Interviewer: The target is a DUF2508 family protein, possibly just one domain of it: MKELKETIADMTSTDYRRRMAAEYNQLKIRVEKLENMLDDLDAGTLPFTPRCPRSLLYCQYRAMLKYLNALELRAAVEGIML

The starting antibody Fv, numbered sequentially along each chain, is: VH: EVQLQESGTELVKPGASVKISCKASGYNFTFYFNHWVKQRPEQGLEWIGYIANEIDIIKYNEKFKVKATLTADQSSSTAYMQLNSLTSEDSAVYFCKRSRSPYSPRQYWGQGTTLTVSS VL: DIELTQSPSSLSASLGGKVTITCKASQDISDYLGWYQHKPGKGPRLLIHYADKLVPGIPSRFRGSGSGRDYSFSISNLEGGDIATYYCLQFYKGFTFGGGTKLEIK

Folding the sequences together gives this model.
């Protein structure tokens, strides 16, 4: 699994294909981290209490998944390797 | 505890269509991705596609996008797969899988639906 | 499309022994690979996620390793309950299973 710091260099690449791949990989990592936090919250094993309501965190999570899917679709149409 | 119950074994004629189901019981995610996987003894496992109807996402393996149609009913926690224009190559066990995201390690699997296509 | 070449297709080993299964991808898949156990009459069971991350509840005698295109999976201290077919799955671009490895224990 890639770390967030590994996406930084390509975020500012002059090649838009690299920029899009970096955007996708960063989003994917953030989705996975938020998913893990929500799973721990629902299981009662999260070591802290989020200040945001659960419903807002799930709203963010759904939005991020739709965004991730849109990037996958764009990449397929444009022939970009993510 | 979450359990996925698939529809029972089907025996169908070539050229027909079949619709198989996957219903969740117990405590389930309010939002999920439902995947379908095809298993043939000598071909192994093949991913067919997934659906997350709540957020209007459907994705198919290119190989199956004409063969299969995925739908879901949120109120009954049931996902469906329709297979069209059946041939002997569609004879297989079909598994459903549910997860919160397509890539999540926290997964739930059905027991499989055996489909036999014979003349 | 990304193909996975899984080797060997079948294995025979002794109780208490160790086996290793390999999975080679047709391109770099950046550790987006899982290992599944499948027994007849049951759904597949995910053992290893992201190449080397043990799924909670899975014994540590199951191990994954590798990177890029080349991945390995091993089972130590083999038990009778390990008789199954094992599959790798890539989830970097779409989802592709390897051909499977049927494990028998003598």
């Amino acid at each position: 699994m890639k770390e967030l710091k590994e996406t930084i260099a390509d975020m500012t690449s002059t090649d838009y294909r690299r920029r899009m791949a970096a955007e996708y990989n960063q989003l994917k990592i953030r989705v996975e981290k938020l998913e893990n936090m929500l799973d721990d919250l629902d299981a009662g094993t999260l070591p802290f209490t989020p200040r945001c309501p659960r419903s807002l965190l799930y709203c963010q999570y759904r939005a991020m998944l739709k965004y991730l899917n849109a990037l996958e679709l764009r990449a397929a149409v444009e022939g970009i390797m993510l | 505890e979450v359990q996925l119950q698939e529809s029972g074994t089907e025996l169908v004629k070539p050229g027909a269509s079949v619709k198989i189901s996957c219903k969740a019981s117990g405590y389930n995610f309010t939002f999920y991705f439902n995947h379908w996987v095809k298993q043939r003894p000598e071909q192994g496992l093949e991913w067919i596609g997934y659906i997350a109807n709540e957020i209007d996402i459907i994705k198919y393996n290119e190989k199956f996008k004409v063969k299969a149609t995925l739908t879901a009913d949120q109120s009954s926690s049931t996902a469906y797969m329709q297979l069209n224009s059946l041939t002997s190559e569609d004879s297989a066990v079909y598994f459903c899988k549910r997860s919160r995201s397509p890539y999540s390690p926290r997964q739930y699997w059905g027991q499989g639906t055996t489909l036999t296509v014979s003349s | 499309d990304i193909e996975l070449t899984q080797s060997p297709s079948s294995l025979s080993a002794s109780l208490g022994g160790k086996v290793t299964i390999t999975c080679k991808a047709s391109q770099d898949i950046s550790d987006y690979l899982g290992w599944y156990q499948h027994k007849p009459g049951k759904g597949p069971r995910l053992l290893i996620h992201y190449a080397d991350k043990l799924v909670p509840g899975i014994p540590s005698r199951f191990r994954g390793s590798g990177s890029g295109r080349d991945y390995s999976f091993s089972i130590s201290n083999l038990e009778g309950g390990d008789i199954a077919t094992y599959y790798c799955l890539q989830f970097y671009k779409g989802f592709t299973f390897g051909g499977g490895t049927k494990l028998e224990i003598k």

Where does it sit?

Designer: On a largely helical surface. VH Phe31 and VH Phe33 cover target Leu65, VH CDR-H3 faces the acidic Glu35, Asp39 and Asp42, and VH Lys59 pairs with Glu72. VL reaches Lys28, Glu32 and the target's two ends. Antibody residues carry VH or VL, and unmarked ones are the target's. Structures and binding outcomes alike are predictions from modeled interfaces, not measurements.

Interviewer: What does VL Lys93 to Ile, in CDR-L3, do?

Designer: Computed binding goes up sharply, making this the baseline. The lysine only grazes Met81, whereas isoleucine packs against Glu72, and other VL residues gain contacts with Leu82, Lys2 and Lys28. A compact, branched side chain probably helps seat this edge of the antibody.

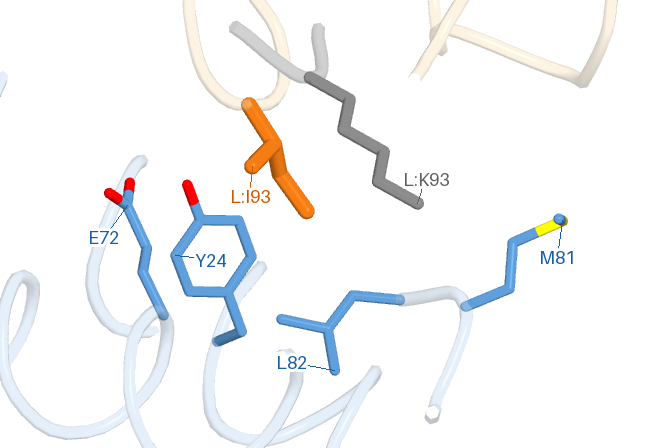
VL Lys93 to Ile near Tyr24, Glu72, Met81 and Leu82, with the old side chain gray, the new orange and target residues blue. These views use one predicted model apiece and draw its polar contacts as dashes; the discussion ignores those that don't recur across predictions.

Interviewer: And VH Pro102 to Leu, in CDR-H3?

Designer: It is predicted to be neutral, so the baseline stays. Leucine packs on Leu65, which proline hardly reaches, and its backbone hydrogen-bonds to Glu35 and Tyr61. But VH Arg100 loses contacts with Asp39, Tyr58 and Tyr61, perhaps canceling the gain.

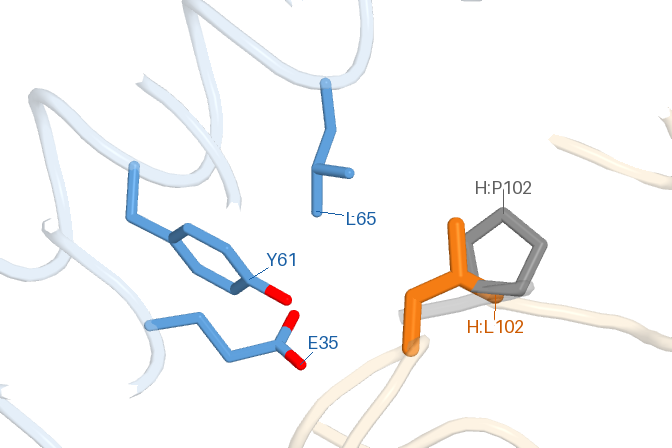
VH Pro102 to Leu beside Glu35, Tyr61 and Leu65.

Interviewer: What about VH Phe29 to Ser, Arg100 to His and Ser101 to Thr?

Designer: Predicted binding is weaker. Histidine keeps only packing on Tyr58, giving up arginine's salt bridges to Asp39 and Asp42. Threonine trades a hydrogen bond to Glu35 for packing, and VH position 29 had little contact to lose. The lost charge pairs may matter, though no substitution is isolated.

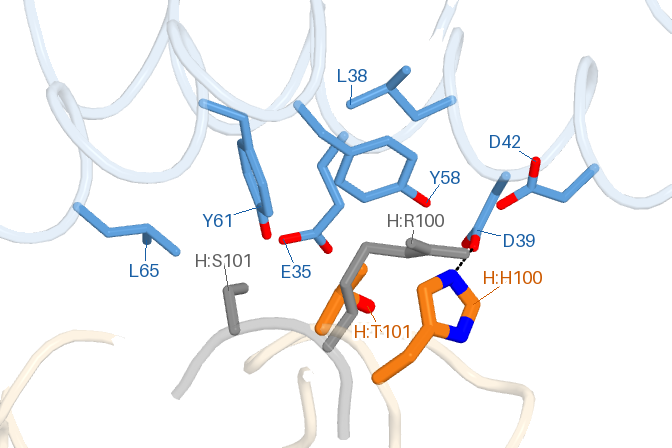
VH Arg100 to His and Ser101 to Thr near Glu35, Asp39, Asp42 and Tyr58.

Interviewer: Suppose VH Tyr50 to His comes with VL Tyr32 to Asp and Ile93 to His?

Designer: Computed binding goes down steeply. The aspartate forms a salt bridge with Lys28 in place of aromatic packing, but VL His93 leaves Glu72, and VL Tyr92 loses contacts with Tyr24 and Asn25. VH position 50 is marginal either way. The new charge pair apparently cannot compensate.

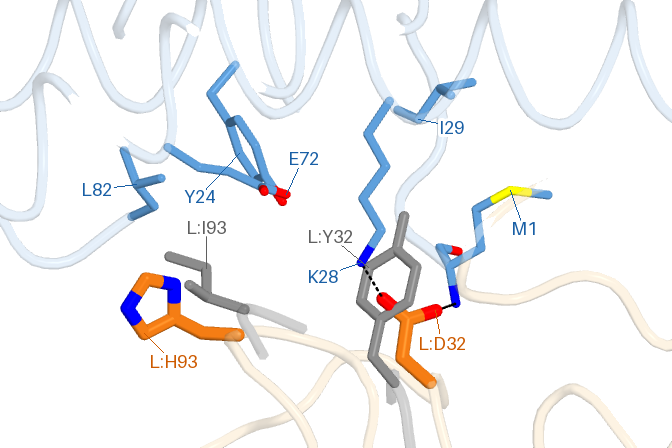
VL Tyr32 to Asp and Ile93 to His near Tyr24, Lys28, Glu72 and Leu82.

Interviewer: How do VH Tyr103 to Phe, VH Arg106 to Ile and VL Ile93 back to Lys fare?

Designer: Together they are predicted to be strongly deleterious. Phenylalanine packs on Lys28, Val31 and Leu68 but lacks the hydroxyl that bonded Glu72. VH position 106 loses its salt bridges to Asp39 and Asp40. The lysine turns to Leu82, reversing a substitution already predicted to help greatly.

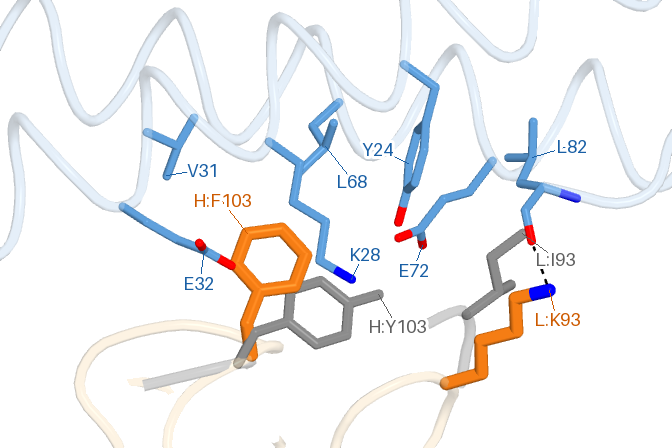
VH Tyr103 to Phe and VL Ile93 to Lys near Lys28, Leu68, Glu72 and Leu82.

Interviewer: And larger rings, VL Tyr32 to Trp and Tyr50 to Trp?

Designer: Predicted binding is essentially unchanged, and the baseline stands. VL Trp32 still lies against Lys28. VL Trp50 keeps packing on Glu32, loses the hydrogen bond to it and reaches Lys2 instead of Met1. The extra bulk seems merely tolerated.

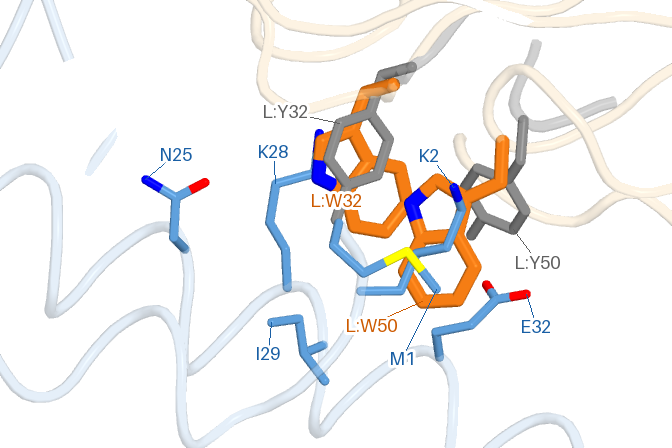
VL Tyr32 to Trp and Tyr50 to Trp near Met1, Lys2, Lys28 and Glu32.

Interviewer: What follows from VH Arg100 to Gln with VL Asp31 to Ser and Tyr92 to Asn?

Designer: Computed binding goes down. Neutral glutamine cannot form arginine's salt bridges. VL Tyr92 engages Tyr24, Asn25, Lys28 and Leu82, while the smaller asparagine retains just a backbone hydrogen bond to Lys28. VL position 31 only brushes Met1 in either form, so the other two are likelier causes.

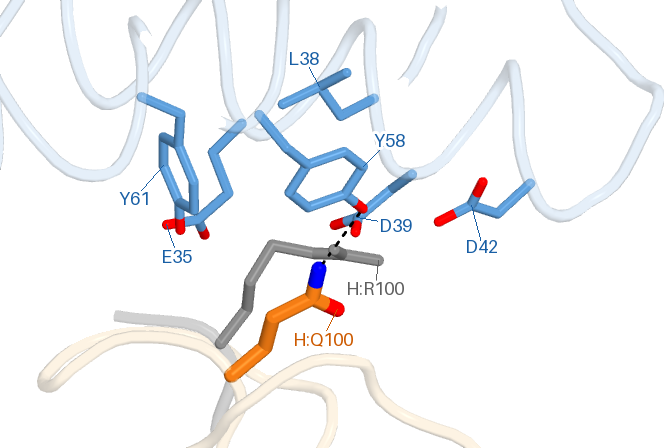
VH Arg100 to Gln near Asp39, Asp42, Tyr58 and Tyr61.

Interviewer: What about VH Ser101 to Asn alone?

Designer: It is predicted to be deleterious. Asparagine keeps the hydrogen bond to Glu35, packs against it and adds a bond to Tyr61. The contacts do not explain the decline.

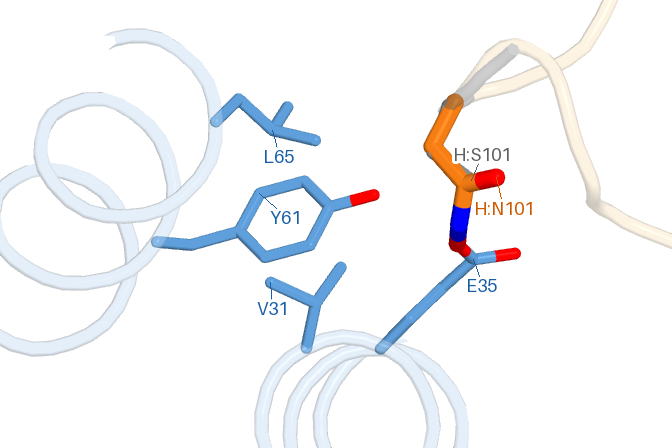
VH Ser101 to Asn beside Glu35 and Tyr61.

Interviewer: And VH Glu54 to Asp, Arg100 to Leu and Arg106 to Thr?

Designer: That trial has weaker predicted binding. In CDR-H2, aspartate preserves the salt bridge to Arg62. Leucine packs on Glu35 and Tyr61, but threonine makes no lasting contact. Removing both arginines leaves Asp39, Asp40 and Asp42 without those charge partners, a plausible cost.

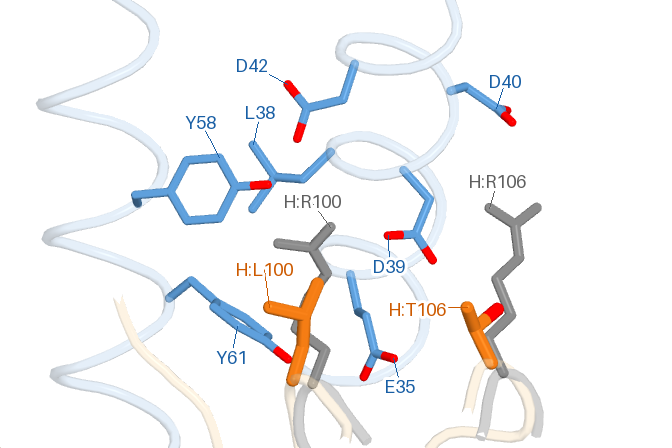
VH Arg100 to Leu and Arg106 to Thr near Asp39, Asp40, Asp42 and Tyr61.

Interviewer: How about VH Phe31 to Leu, Glu54 to Arg and Ser104 to Arg?

Designer: Predicted binding is far weaker, and the complex cannot be modeled reliably. The original residues pack around Leu65, pair with Arg62 and hydrogen-bond to Glu35, respectively. Putting a positive charge opposite Arg62 could be repulsive, but that remains an inference.

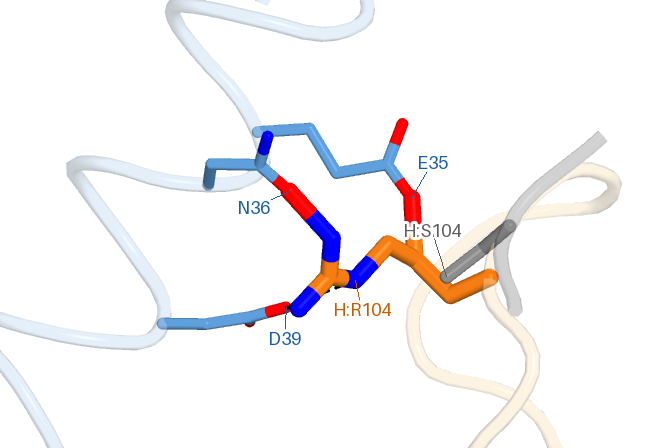
VH Ser104 to Arg near Glu35, Asn36 and Asp39.

Interviewer: What do VH Tyr50 to Arg and Arg106 to Thr give?

Designer: A large drop in computed binding. VH Arg50 forms a salt bridge with Glu72, which the tyrosine scarcely contacts, but VH Lys59 loses its own, so the partner is simply exchanged. Meanwhile threonine abandons Asp39 and Asp40, and VH Phe31 slips off Arg62 and Leu65.

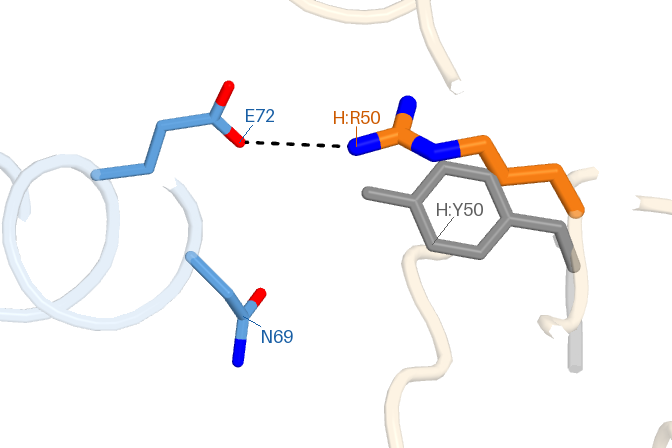
VH Tyr50 to Arg near Asn69 and Glu72.

Interviewer: And VH Ser101 to Phe, VH Tyr103 to His and VL Tyr92 to Trp?

Designer: The combination is predicted to be highly deleterious. Phenylalanine packs on Glu35, Asp39 and Tyr61, histidine leaves Leu68 and Glu72 for Glu35, and tryptophan loses Tyr24 and Leu82. The antibody shifts, suggesting that these rings do not fit the original arrangement together.

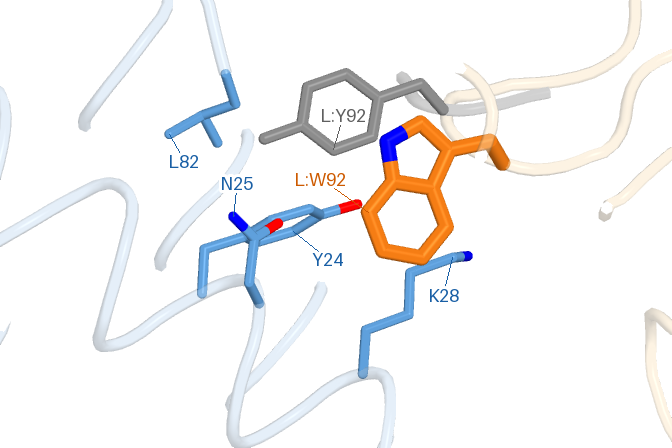
VL Tyr92 to Trp near Tyr24, Asn25, Lys28 and Leu82.

Interviewer: What happens with VH Glu54 to Asp, Arg100 to Leu and Pro102 to Leu?

Designer: Computed binding goes up, and all three enter the baseline. VH Asp54 holds Arg62, and VH Leu100 only skims Tyr58. VH Leu102 again packs on Leu65 and bonds through its backbone to Glu35 and Tyr61. Alone, that leucine is neutral and disturbs VH Arg100, so the loop may accommodate it better without that arginine. VH Arg106 also stays, unlike in the earlier trial with VH Leu100.

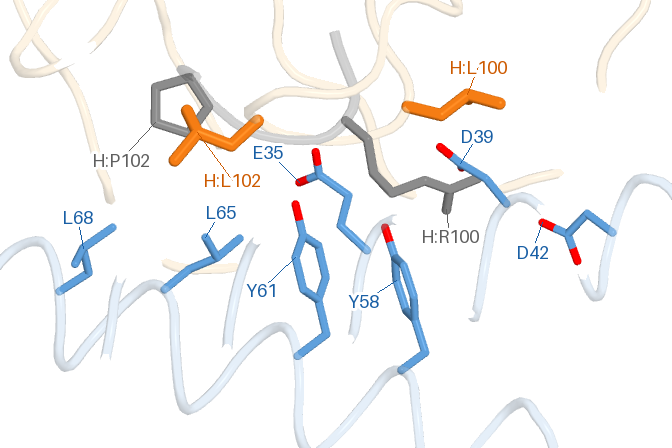
VH Arg100 to Leu and Pro102 to Leu near Glu35, Tyr58, Tyr61 and Leu65.

Interviewer: From there, VH Asn53 to Thr and Ser101 to Gly?

Designer: Predicted binding is stronger, and both carry forward. VH position 53 has no persistent target contact either way. Glycine gives up most of serine's packing on Glu35 and Tyr61, while VH Arg106 gains a hydrogen bond to the Asp39 backbone. The loop may settle more easily, but the contacts explain little.

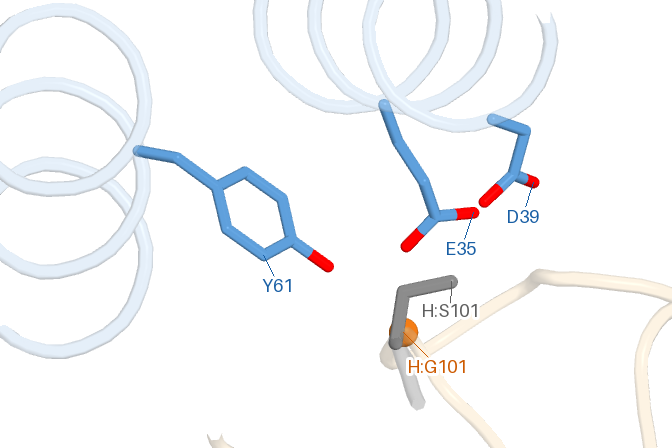
VH Ser101 to Gly beside Glu35, Asp39 and Tyr61.

Interviewer: What about VH Leu102 to Thr with Arg106 to Gly?

Designer: Computed binding goes down substantially. Threonine loses leucine's backbone hydrogen bonds and firm packing on Leu65, and glycine lets go of Asp39. The antibody shifts, and VH Lys59 parts from Asn69 and Glu72. Either replaced residue could be anchoring CDR-H3.

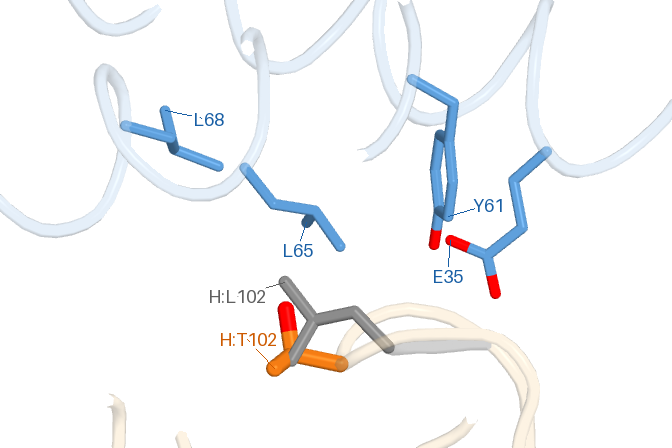
VH Leu102 to Thr near Glu35, Tyr61 and Leu65.

Interviewer: And VH Lys59 to Ser with VL Asp31 to Met and Tyr92 to Asn?

Designer: They are predicted to be deleterious as a set. Serine is presumably too short for lysine's partners, Asn69 and Glu72. Methionine packs on Met1 but loses the hydrogen bond to its backbone, and asparagine keeps only Lys28. A new salt bridge from VH Asp56 to Lys66 does not make up the difference.

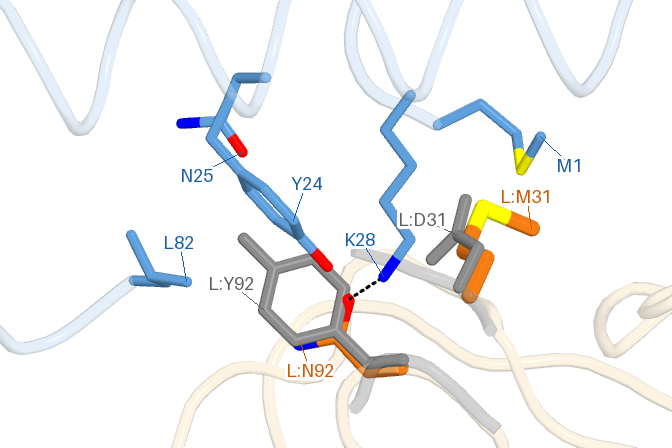
VL Asp31 to Met and Tyr92 to Asn near Met1, Asn25, Lys28 and Leu82.

Interviewer: How do VH Asp54 to Pro, Leu100 to Tyr and Gly101 to Arg do?

Designer: Predicted binding is much weaker. Proline forfeits the Arg62 salt bridge. Where their predecessors make little contact, tyrosine reaches Glu35, Leu65 and Asn69, and arginine pairs with Glu32 and Glu35. But these contacts belong to a different binding orientation, so they do not add to the baseline's.

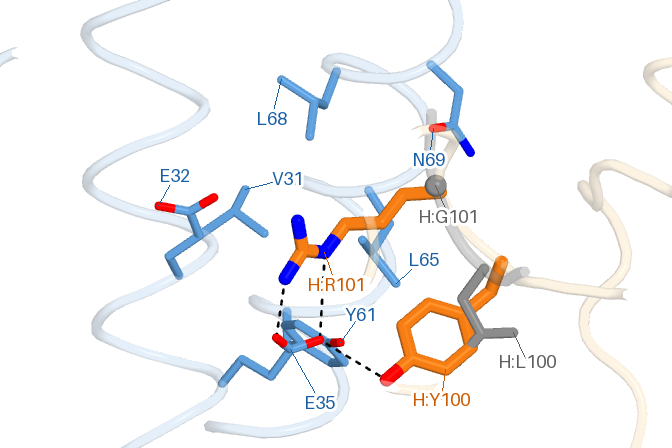
VH Leu100 to Tyr and Gly101 to Arg near Glu32, Glu35, Leu65 and Asn69, with the old binder laid onto the new pose.

Interviewer: And VH Phe33 to Tyr, Gly101 to Leu and Ser104 to Asn?

Designer: This set is predicted to be beneficial and becomes the baseline. Leucine packs against Glu35, Leu38, Asp39, Tyr58 and Tyr61, plausibly filling space that glycine leaves empty. In CDR-H1, tyrosine keeps Leu65 and adds Tyr61. Asparagine retains the backbone bond to Glu35 and packs on Asp39 instead of hydrogen-bonding to it. VH Asp54 loses its salt bridge, and no single substitution can take the credit.

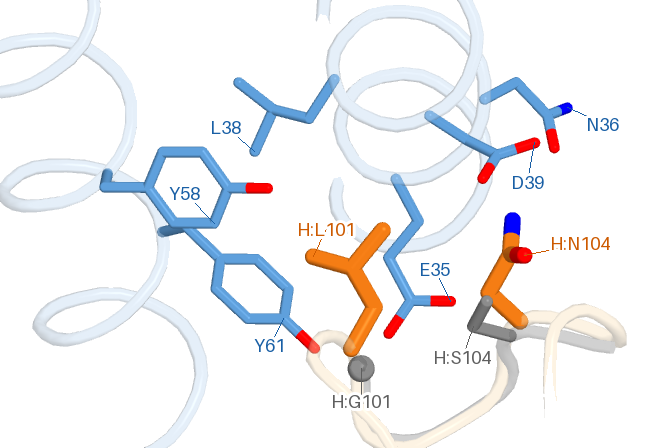
VH Gly101 to Leu and Ser104 to Asn near Glu35, Leu38, Asp39, Tyr58 and Tyr61.

Interviewer: Which design is best overall?

Designer: That one, with a confidently modeled interface and far stronger predicted binding than the start. It carries VL Ile93 and VH Tyr33, Thr53, Asp54, Leu100, Leu101, Leu102 and Asn104.

Its sequence is: VH: EVQLQESGTELVKPGASVKISCKASGYNFTFYYNHWVKQRPEQGLEWIGYIATDIDIIKYNEKFKVKATLTADQSSSTAYMQLNSLTSEDSAVYFCKRSLLLYNPRQYWGQGTTLTVSS VL: DIELTQSPSSLSASLGGKVTITCKASQDISDYLGWYQHKPGKGPRLLIHYADKLVPGIPSRFRGSGSGRDYSFSISNLEGGDIATYYCLQFYIGFTFGGGTKLEIK

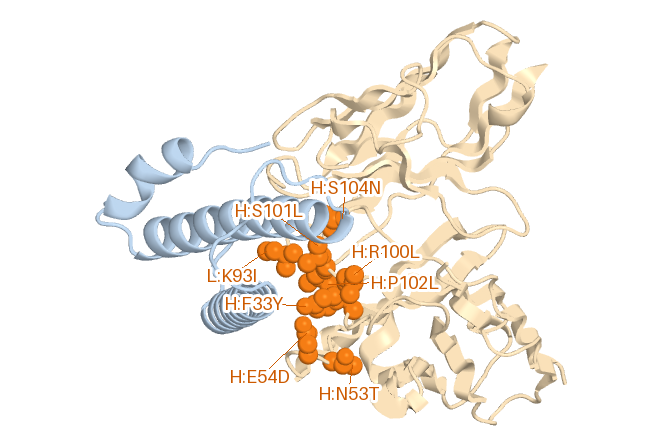
The final complex, with the target pale blue, the binder pale orange and side chains that differ from the start as orange spheres.

Interviewer: So what does this target want from a binder?

Designer: The predictions favor nonpolar packing across Leu38, Tyr58, Tyr61 and Leu65, supplied by leucines at VH 101 and 102 and an aromatic at VH 33, with the CDR-H3 backbone hydrogen-bonding to Glu35. Around that, they favor positive side chains at VH 59 for Glu72 and VH 106 for Asp39, plus tyrosine at VH 103. In VL, they favor isoleucine at 93, the only gain traced to a single substitution, tyrosine at 92 for Tyr24, Asn25 and Leu82, and an aromatic at 32 against Lys28.

They argue against asparagine at VH 101 and, less certainly because other substitutions come along, against replacing VH Arg106 or VL Tyr92, or putting a positive charge opposite Arg62. VH Arg100 is dispensable only in the designs with VH Leu102. Added salt bridges do not rescue computed binding when existing contacts or the orientation are lost.